# Substitutions in a nanobody directed at TerB

The binder covered a surface formed by helices and loops of the tellurite resistance protein TerB from Myxococcota. Nonpolar side chains lined the patch, with acidic and basic residues around them. The binder was a 113-residue nanobody (VHH), numbered sequentially along the chain, as was the target, rather than by an antibody scheme. Nothing was assayed: all structures and effects on binding were predicted by a model.

Target sequence, possibly a single domain: MDRRRSIHVMANNNDSGLRPQEVEVFARGLWYLATIDGEAEAREQALIREFLDEANSDLKWEEVTRGDFAPIEAATVLETTFLRRIFMKVAVALVHADGVYTDNERTAIGEFADVFGMSNADFGVIEQEGKRVGLATE

Starting binder: QVQLVESGGGLVQPGRSLRLSCAASGYTIRGSIVAWYRQAPGKQRELVASIFFFGFTDYADSVKGRFTISRDNGKNTVYLQMNSLKPEDTAVYYCNVGGGKYWGQGTQVTVSS

In silico complex, binder last:
Amino acid sequence: MDRRRSIHVMANNNDSGLRPQEVEVFARGLWYLATIDGEAEAREQALIREFLDEANSDLKWEEVTRGDFAPIEAATVLETTFLRRIFMKVAVALVHADGVYTDNERTAIGEFADVFGMSNADFGVIEQEGKRVGLATE
Amino acid sequence: QVQLVESGGGLVQPGRSLRLSCAASGYTIRGSIVAWYRQAPGKQRELVASIFFFGFTDYADSVKGRFTISRDNGKNTVYLQMNSLKPEDTAVYYCNVGGGKYWGQGTQVTVSS
Repeated sequence: MDRRRSIHVMANNNDSGLRPQEVEVFARGLWYLATIDGEAEAREQALIREFLDEANSDLKWEEVTRGDFAPIEAATVLETTFLRRIFMKVAVALVHADGVYTDNERTAIGEFADVFGMSNADFGVIEQEGKRVGLATE
Repeated sequence: QVQLVESGGGLVQPGRSLRLSCAASGYTIRGSIVAWYRQAPGKQRELVASIFFFGFTDYADSVKGRFTISRDNGKNTVYLQMNSLKPEDTAVYYCNVGGGKYWGQGTQVTVSS
């Protein structure tokens, strides 16, 4: 265990509760969705950067934007229903950020739901809730 | 040192409301996954509500529409507003930050006529 160096989480740390690997998969999964129809919109890129800032991550943008991601990678890293639901809500809100929710985006979000083992009922609820919340709350 | 201080529990009649608070010190809740769990006697601890990035929330089906989680980053405090309380809501309620890393001592909520 690399943490054997006695590098423990310090008092006053403000980590998000996501491991670095989970933050990476979150950001890369959102990038996958943002680029499903070509170039990511400026608003979508900004939202992913805001996620990294809220997660207090030092993950470099080059790592986020690598083009070798697939939804199954999210399932191998986000191992709990809790984390999977968080991802799905953020993902649905991201694809609605520019006001256009395309068939390709819907299909890609469905791929995440499938690899997460989510029921159609759960997915339907999350889709409605994510649509209502919106990432641009100003 | 991280400390979480829960408060606001008590004995109330069915149909009434309570508001739980969890004040954090030594840990910044902004950007953290924060949750309320509860544990009834003889049962396993269960997730009740969570708040995470961008203020997204999630709720157990049993409390949807009745409970609301929120946070005040300026006070570094998380709240659980519990409305229309039922006897089955009786439990010790725990706040949790850092996605399960730090837990409070719990506050008792008892709903009984």

At the start, the binder's CDR2 phenylalanines F52, F53, F54 and F56 lay against target residues including L18, F51, I86 and V90. Binder I33, in CDR1, made a backbone hydrogen bond with target S16, and binder D58 formed salt bridges with target R85 and K89. This design was the first lead.

## Trial 1: F54L/D58E

Checked in silico, F54L/D58E looked like an upgrade and became the current lead. In CDR2, leucine kept the phenylalanine's contacts with target E50 and F51 and its backbone hydrogen bond to target E54, while trading target V90 and L135 for target L47. The longer E58 retained the salt bridges and also rested against target F82, R85 and I86. Its extra reach may have helped, but the binder repositioned and neither substitution was tested alone.

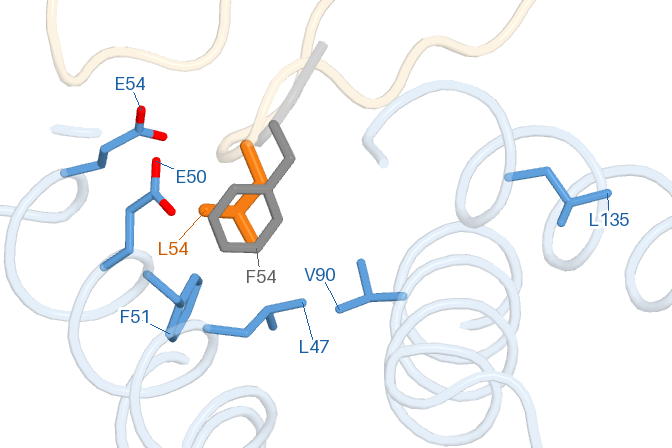
F54L near target L47, E50, F51, E54, V90 and L135, with the old side chain gray, the new one orange and target residues blue. Dashes in these pictures mark polar contacts in a single prediction; the discussion ignores those that don't recur across predictions.

## Trial 2: L54G/G99T

Following L54G/G99T, predicted binding was greatly reduced, and the lead stood. Glycine gave up the leucine's contacts with target L47, E50, F51 and E54, making a backbone hydrogen bond with target A136 in a shifted complex. In CDR3, threonine bonded to the backbone of target G17, which glycine had only grazed. Lost nonpolar packing at binder position 54 was a plausible cause, though the pair was not separated.

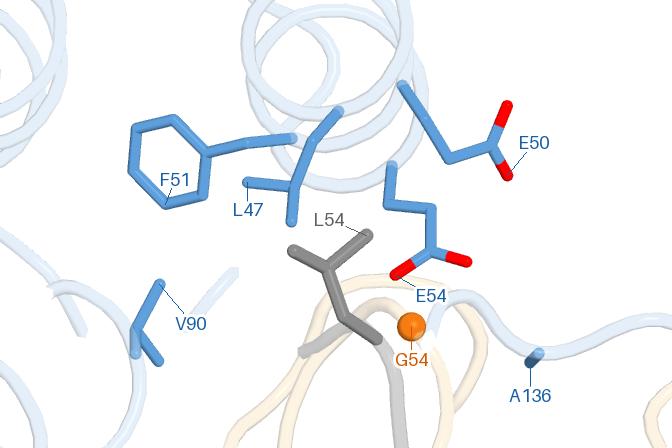
L54G with target L47, E50, F51, E54, V90 and A136.

## Trial 3: G31K

Modelled engagement of the target by the G31K variant persisted essentially unchanged, so it was not kept. The CDR1 glycine had brushed target S16 and E54; lysine only brushed E54 and formed no salt bridge. As the binder moved, its Y27 and I33 lost hydrogen bonds to target D15 and S16, while new packing appeared elsewhere, perhaps in compensation.

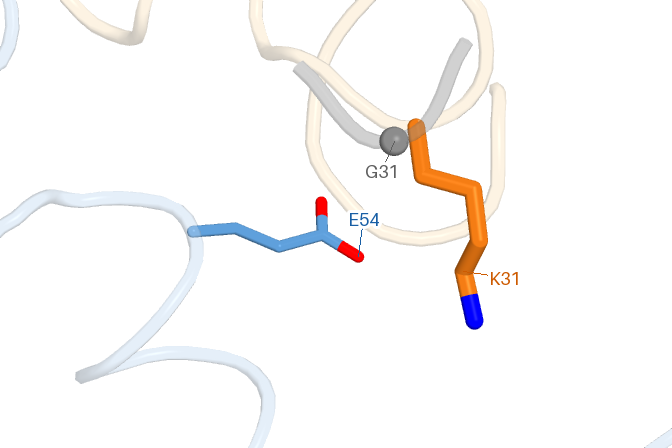
G31K beside target E54, with the old binder laid onto the new pose.

## Trial 4: I33Y/T57Y

With I33Y/T57Y, the binder was predicted to bind far worse, and both were dropped. Y33 touched target F82 and I86 but lacked the isoleucine's hold on the target's S16–L18 loop. In CDR2, Y57 exchanged a hydrogen bond to target K89 for contacts with target G134 and A136. Salt bridges to target R85 and E129 also broke, suggesting that the added bulk displaced the binder.

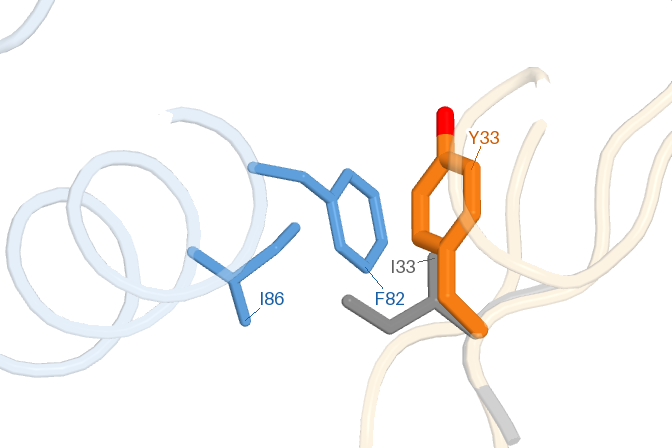
I33Y with target F82 and I86, the old binder laid onto the new pose.

## Trial 5: L54H

The L54H variant was computed to bind much less strongly than the current lead, which was retained. Histidine stayed against target L47 and E50 and hydrogen-bonded to E50, but lost target F51 and the backbone bond to target E54. Binder Y27 and K101 also lost their polar links to target D15. A polar ring appeared to be a poor replacement for nonpolar contact with F51.

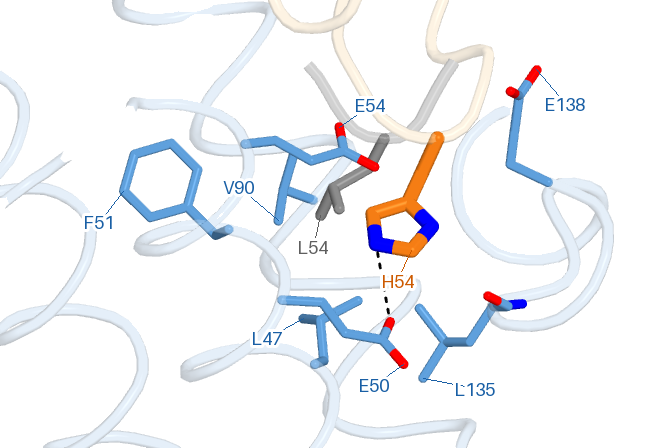
L54H among target L47, E50, F51, E54, V90, L135 and E138.

## Trial 6: Y27H/F52D

Introducing Y27H/F52D sharply lowered predicted binding, and the pair was discarded. In the lead, binder Y27 in CDR1 bonded to the backbone of target D15, while binder F52 sat among target L18, F26, F51, F82 and I86. The variant could not be placed reliably, so its contacts were unknown. Burying a carboxylate in that oily pocket would probably be costly, although Y27H may have contributed.

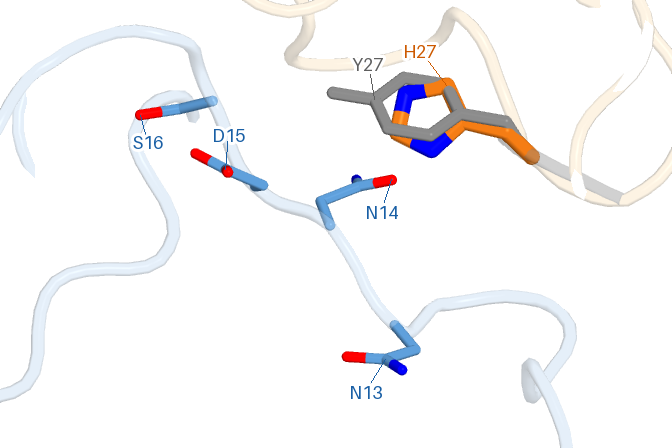
Y27H near target N13, N14, D15 and S16, with the variant laid onto the earlier design's pose.

## Trial 7: F52L

Evaluated computationally, F52L looked like a large downgrade and was not adopted. Of the pocket residues that the phenylalanine had reached, leucine touched only target I86. Being nonpolar was apparently not enough here: the ring's size and shape seemed necessary to span target L18, F26, F51 and F82.

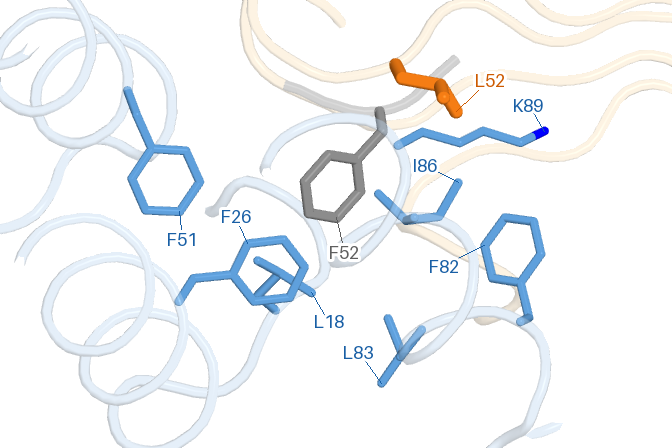
F52L with target L18, F26, F51, F82, L83, I86 and K89.

## Trial 8: F56I

Following F56I, predicted binding was enhanced, and this variant became the current lead. The CDR2 isoleucine kept target K89 and V133, left V90 and A93, and reached I86. The binder resettled, its R30 forming a salt bridge with target E54 and its F53 gaining target E50 and V90, although F53 and L54 lost other contacts. The smaller side chain may have allowed better seating, but these exchanges did not clearly explain the gain.

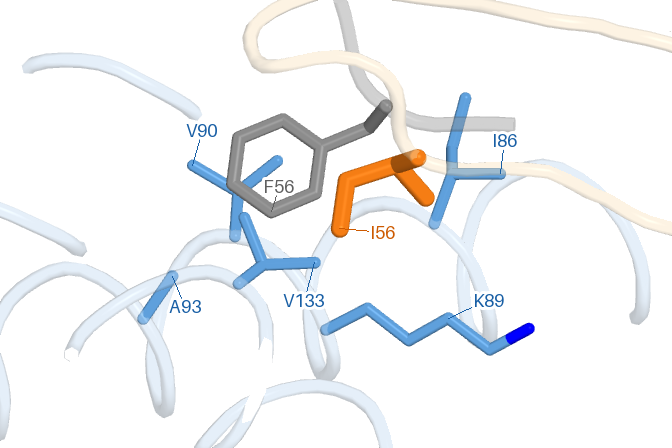
F56I with target I86, K89, V90, A93 and V133.

## Trial 9: G31Q/G99R

Modelled engagement by the G31Q/G99R variant intensified, and both substitutions were carried forward. Each replaced a glycine that had scarcely met the target. Q31 hydrogen-bonded through its backbone to target N14, bonded to the backbone of target D53, and lay against target E54 and N56. R99 formed a salt bridge with target E22, bonded to the G17 backbone, and rested on target F82 and L83. Binder R30 switched its salt bridge from target E54 to D53. Long side chains with polar tips seemed to suit these edges, though their separate shares were unknown.

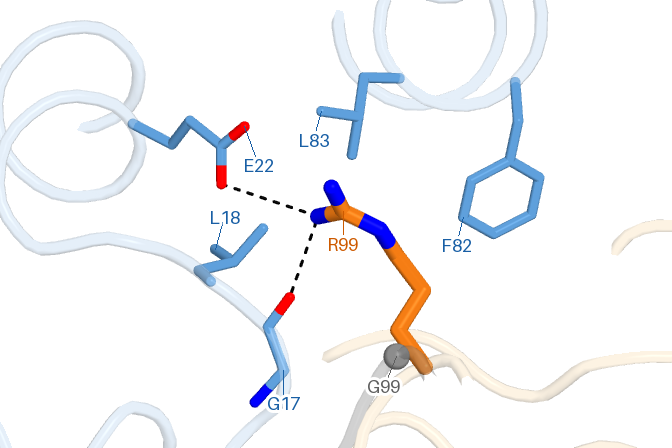
G99R with target G17, L18, E22, F82 and L83.

## Trial 10: F53W

With F53W, the binder was expected to bind far worse, so phenylalanine stayed. Tryptophan kept target L18, F51 and E54 but traded S16 and A55 for F26 and I86, both partners of binder F52. Binder F52 and I33 each lost target L18. The larger ring probably crowded its neighbours.

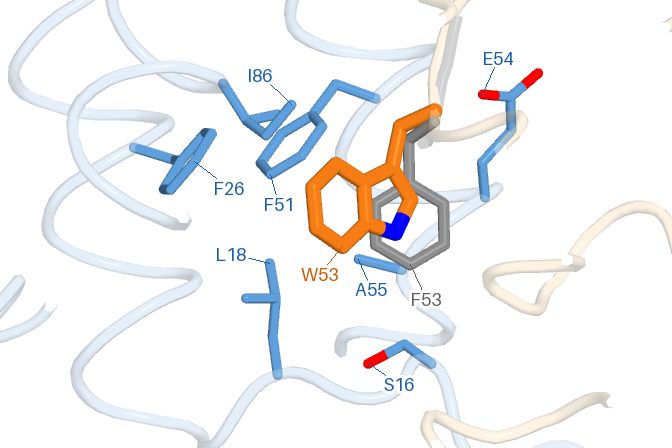
F53W with target S16, L18, F26, F51, E54, A55 and I86.

## Trial 11: I33Y

Assessed alone, I33Y was predicted to bind much less strongly than the current lead and was set aside. Isoleucine had made a backbone hydrogen bond with target S16 and nestled against G17 and L18; tyrosine reached only target F82. Binder R30 and Q31 also lost their links to target D53. The ring seemed too bulky to sit beside the target loop, and could by itself have accounted for the loss in trial 4.

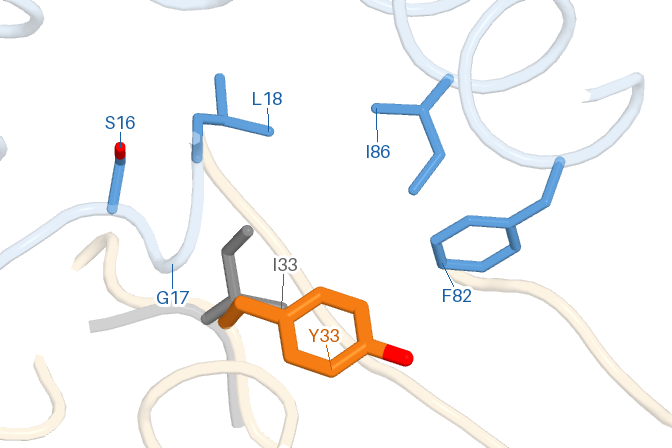
I33Y with target S16, G17, L18, F82 and I86.

## Trial 12: F52R/L54Y

Introducing F52R/L54Y lowered computed binding greatly, leaving the lead in place. Binder F52 had filled the nonpolar pocket, and L54 had lain against target E50 and F51. No dependable arrangement emerged for the variant, so new contacts could not be read. Another charge at binder position 52 was the likely problem, but the tyrosine's effect was not isolated.

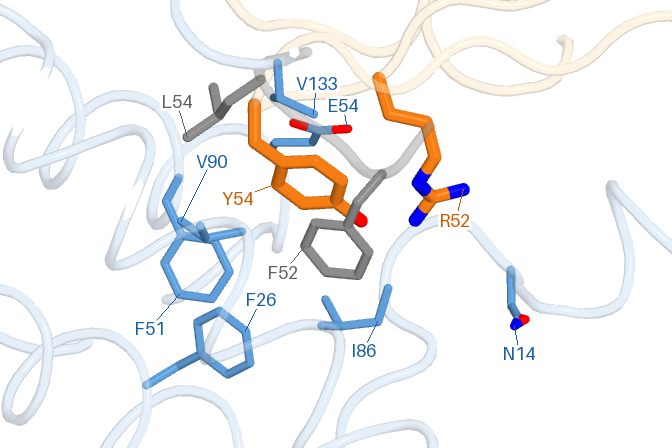
F52R/L54Y with target N14, F26, F51, E54, I86, V90 and V133.

## Trial 13: I33D

Checked in silico, I33D looked like a severe downgrade and was not kept. Aspartate made no stable target contact where isoleucine had held S16, G17 and L18, and binder Y27 and Q31 lost hydrogen bonds to target D15 and D53. Together with I33Y, this suggested a need for a compact nonpolar side chain. The S16 bond alone was an unlikely explanation, since G31K had lost it at no evident cost.

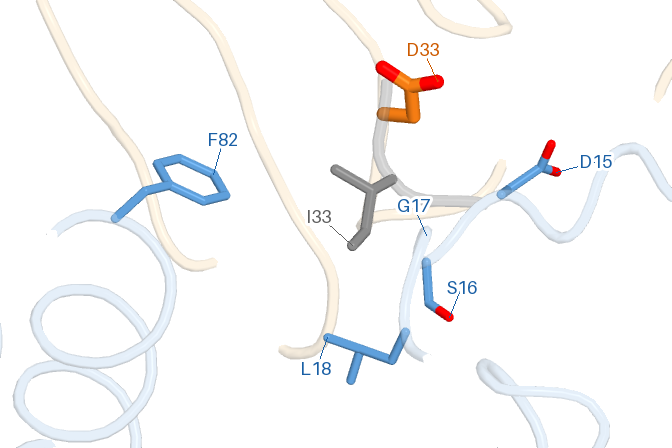
I33D with target D15, S16, G17, L18 and F82.

## Trial 14: R99F

Following R99F, predicted binding was much reduced, and arginine was retained. Phenylalanine touched target G17 and L18 but lost the E22 salt bridge, the G17 hydrogen bond and the contacts with F82 and L83. The binder shifted, and CDR1 lost links to target S16 and D53. The site appeared to favor arginine's flexible reach and charged tip over a rigid ring.

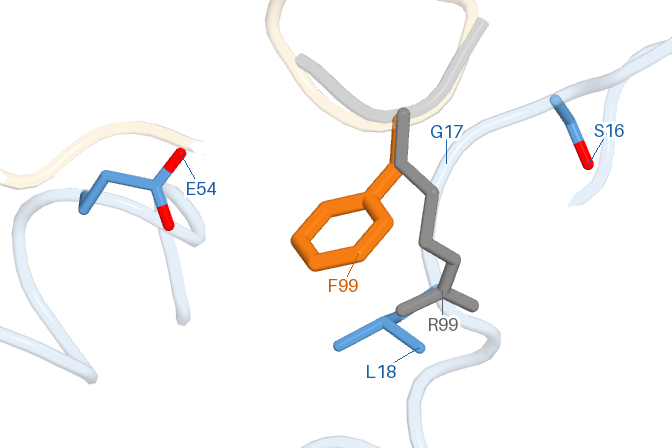
R99F with target S16, G17, L18 and E54, the old binder laid onto the new pose.

## Trial 15: I33Y/F53I

Modelled engagement by the I33Y/F53I variant waned sharply, and the lead was unchanged. Y33 again left the target's S16–L18 loop for F82. I53 kept target F51, E54 and A55 but no longer reached S16 or L18. Since I33Y alone had already caused a large predicted loss, the effect of F53I remained unresolved.

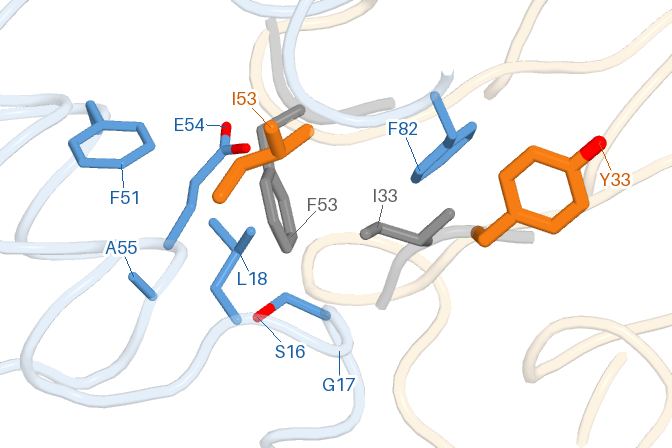
I33Y/F53I with target S16, G17, L18, F51, E54, A55 and F82.

## The final design

The best design came from trial 9 and carried G31Q/F54L/F56I/D58E/G99R. It was predicted to bind far better than the start, with a confidently modelled interface.

Final binder: QVQLVESGGGLVQPGRSLRLSCAASGYTIRQSIVAWYRQAPGKQRELVASIFFLGITEYADSVKGRFTISRDNGKNTVYLQMNSLKPEDTAVYYCNVGRGKYWGQGTQVTVSS

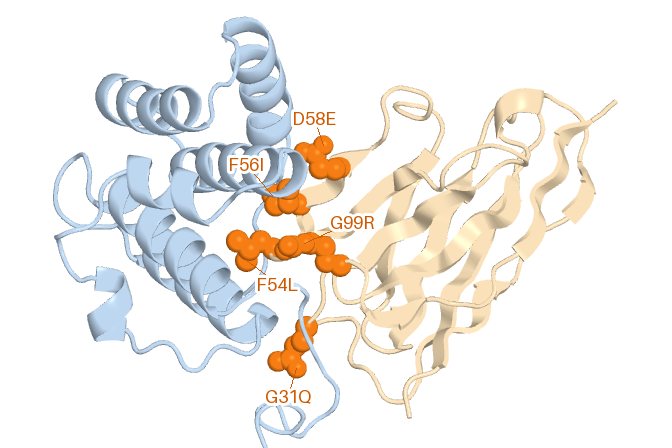
The final complex, with the target pale blue, the binder pale orange and side chains that differ from the start as orange spheres.

## What this target wants from a binder

The predictions favored a closely fitted nonpolar core. Binder position 52 called for phenylalanine among target L18, F26, F51, I86 and V90, and position 53 preferred phenylalanine to tryptophan. Aliphatic side chains suited the flanks: isoleucine at 33 against the target's S16–L18 loop, leucine at 54 against target F51, and isoleucine at 56 beside target K89 and V133.

At the rim, they favored long polar side chains: binder R99 toward target E22 and G17, E58 toward target R85 and K89, and Q31 toward target N14 and D53. The support for E58 and Q31 came only from paired substitutions.

The predictions argued against leucine at binder position 52, extra bulk at 33 or 53, aspartate at 33, histidine at 54 and phenylalanine at 99. Charge at 52 and glycine at 54 also looked best avoided, though each was tried only alongside another substitution.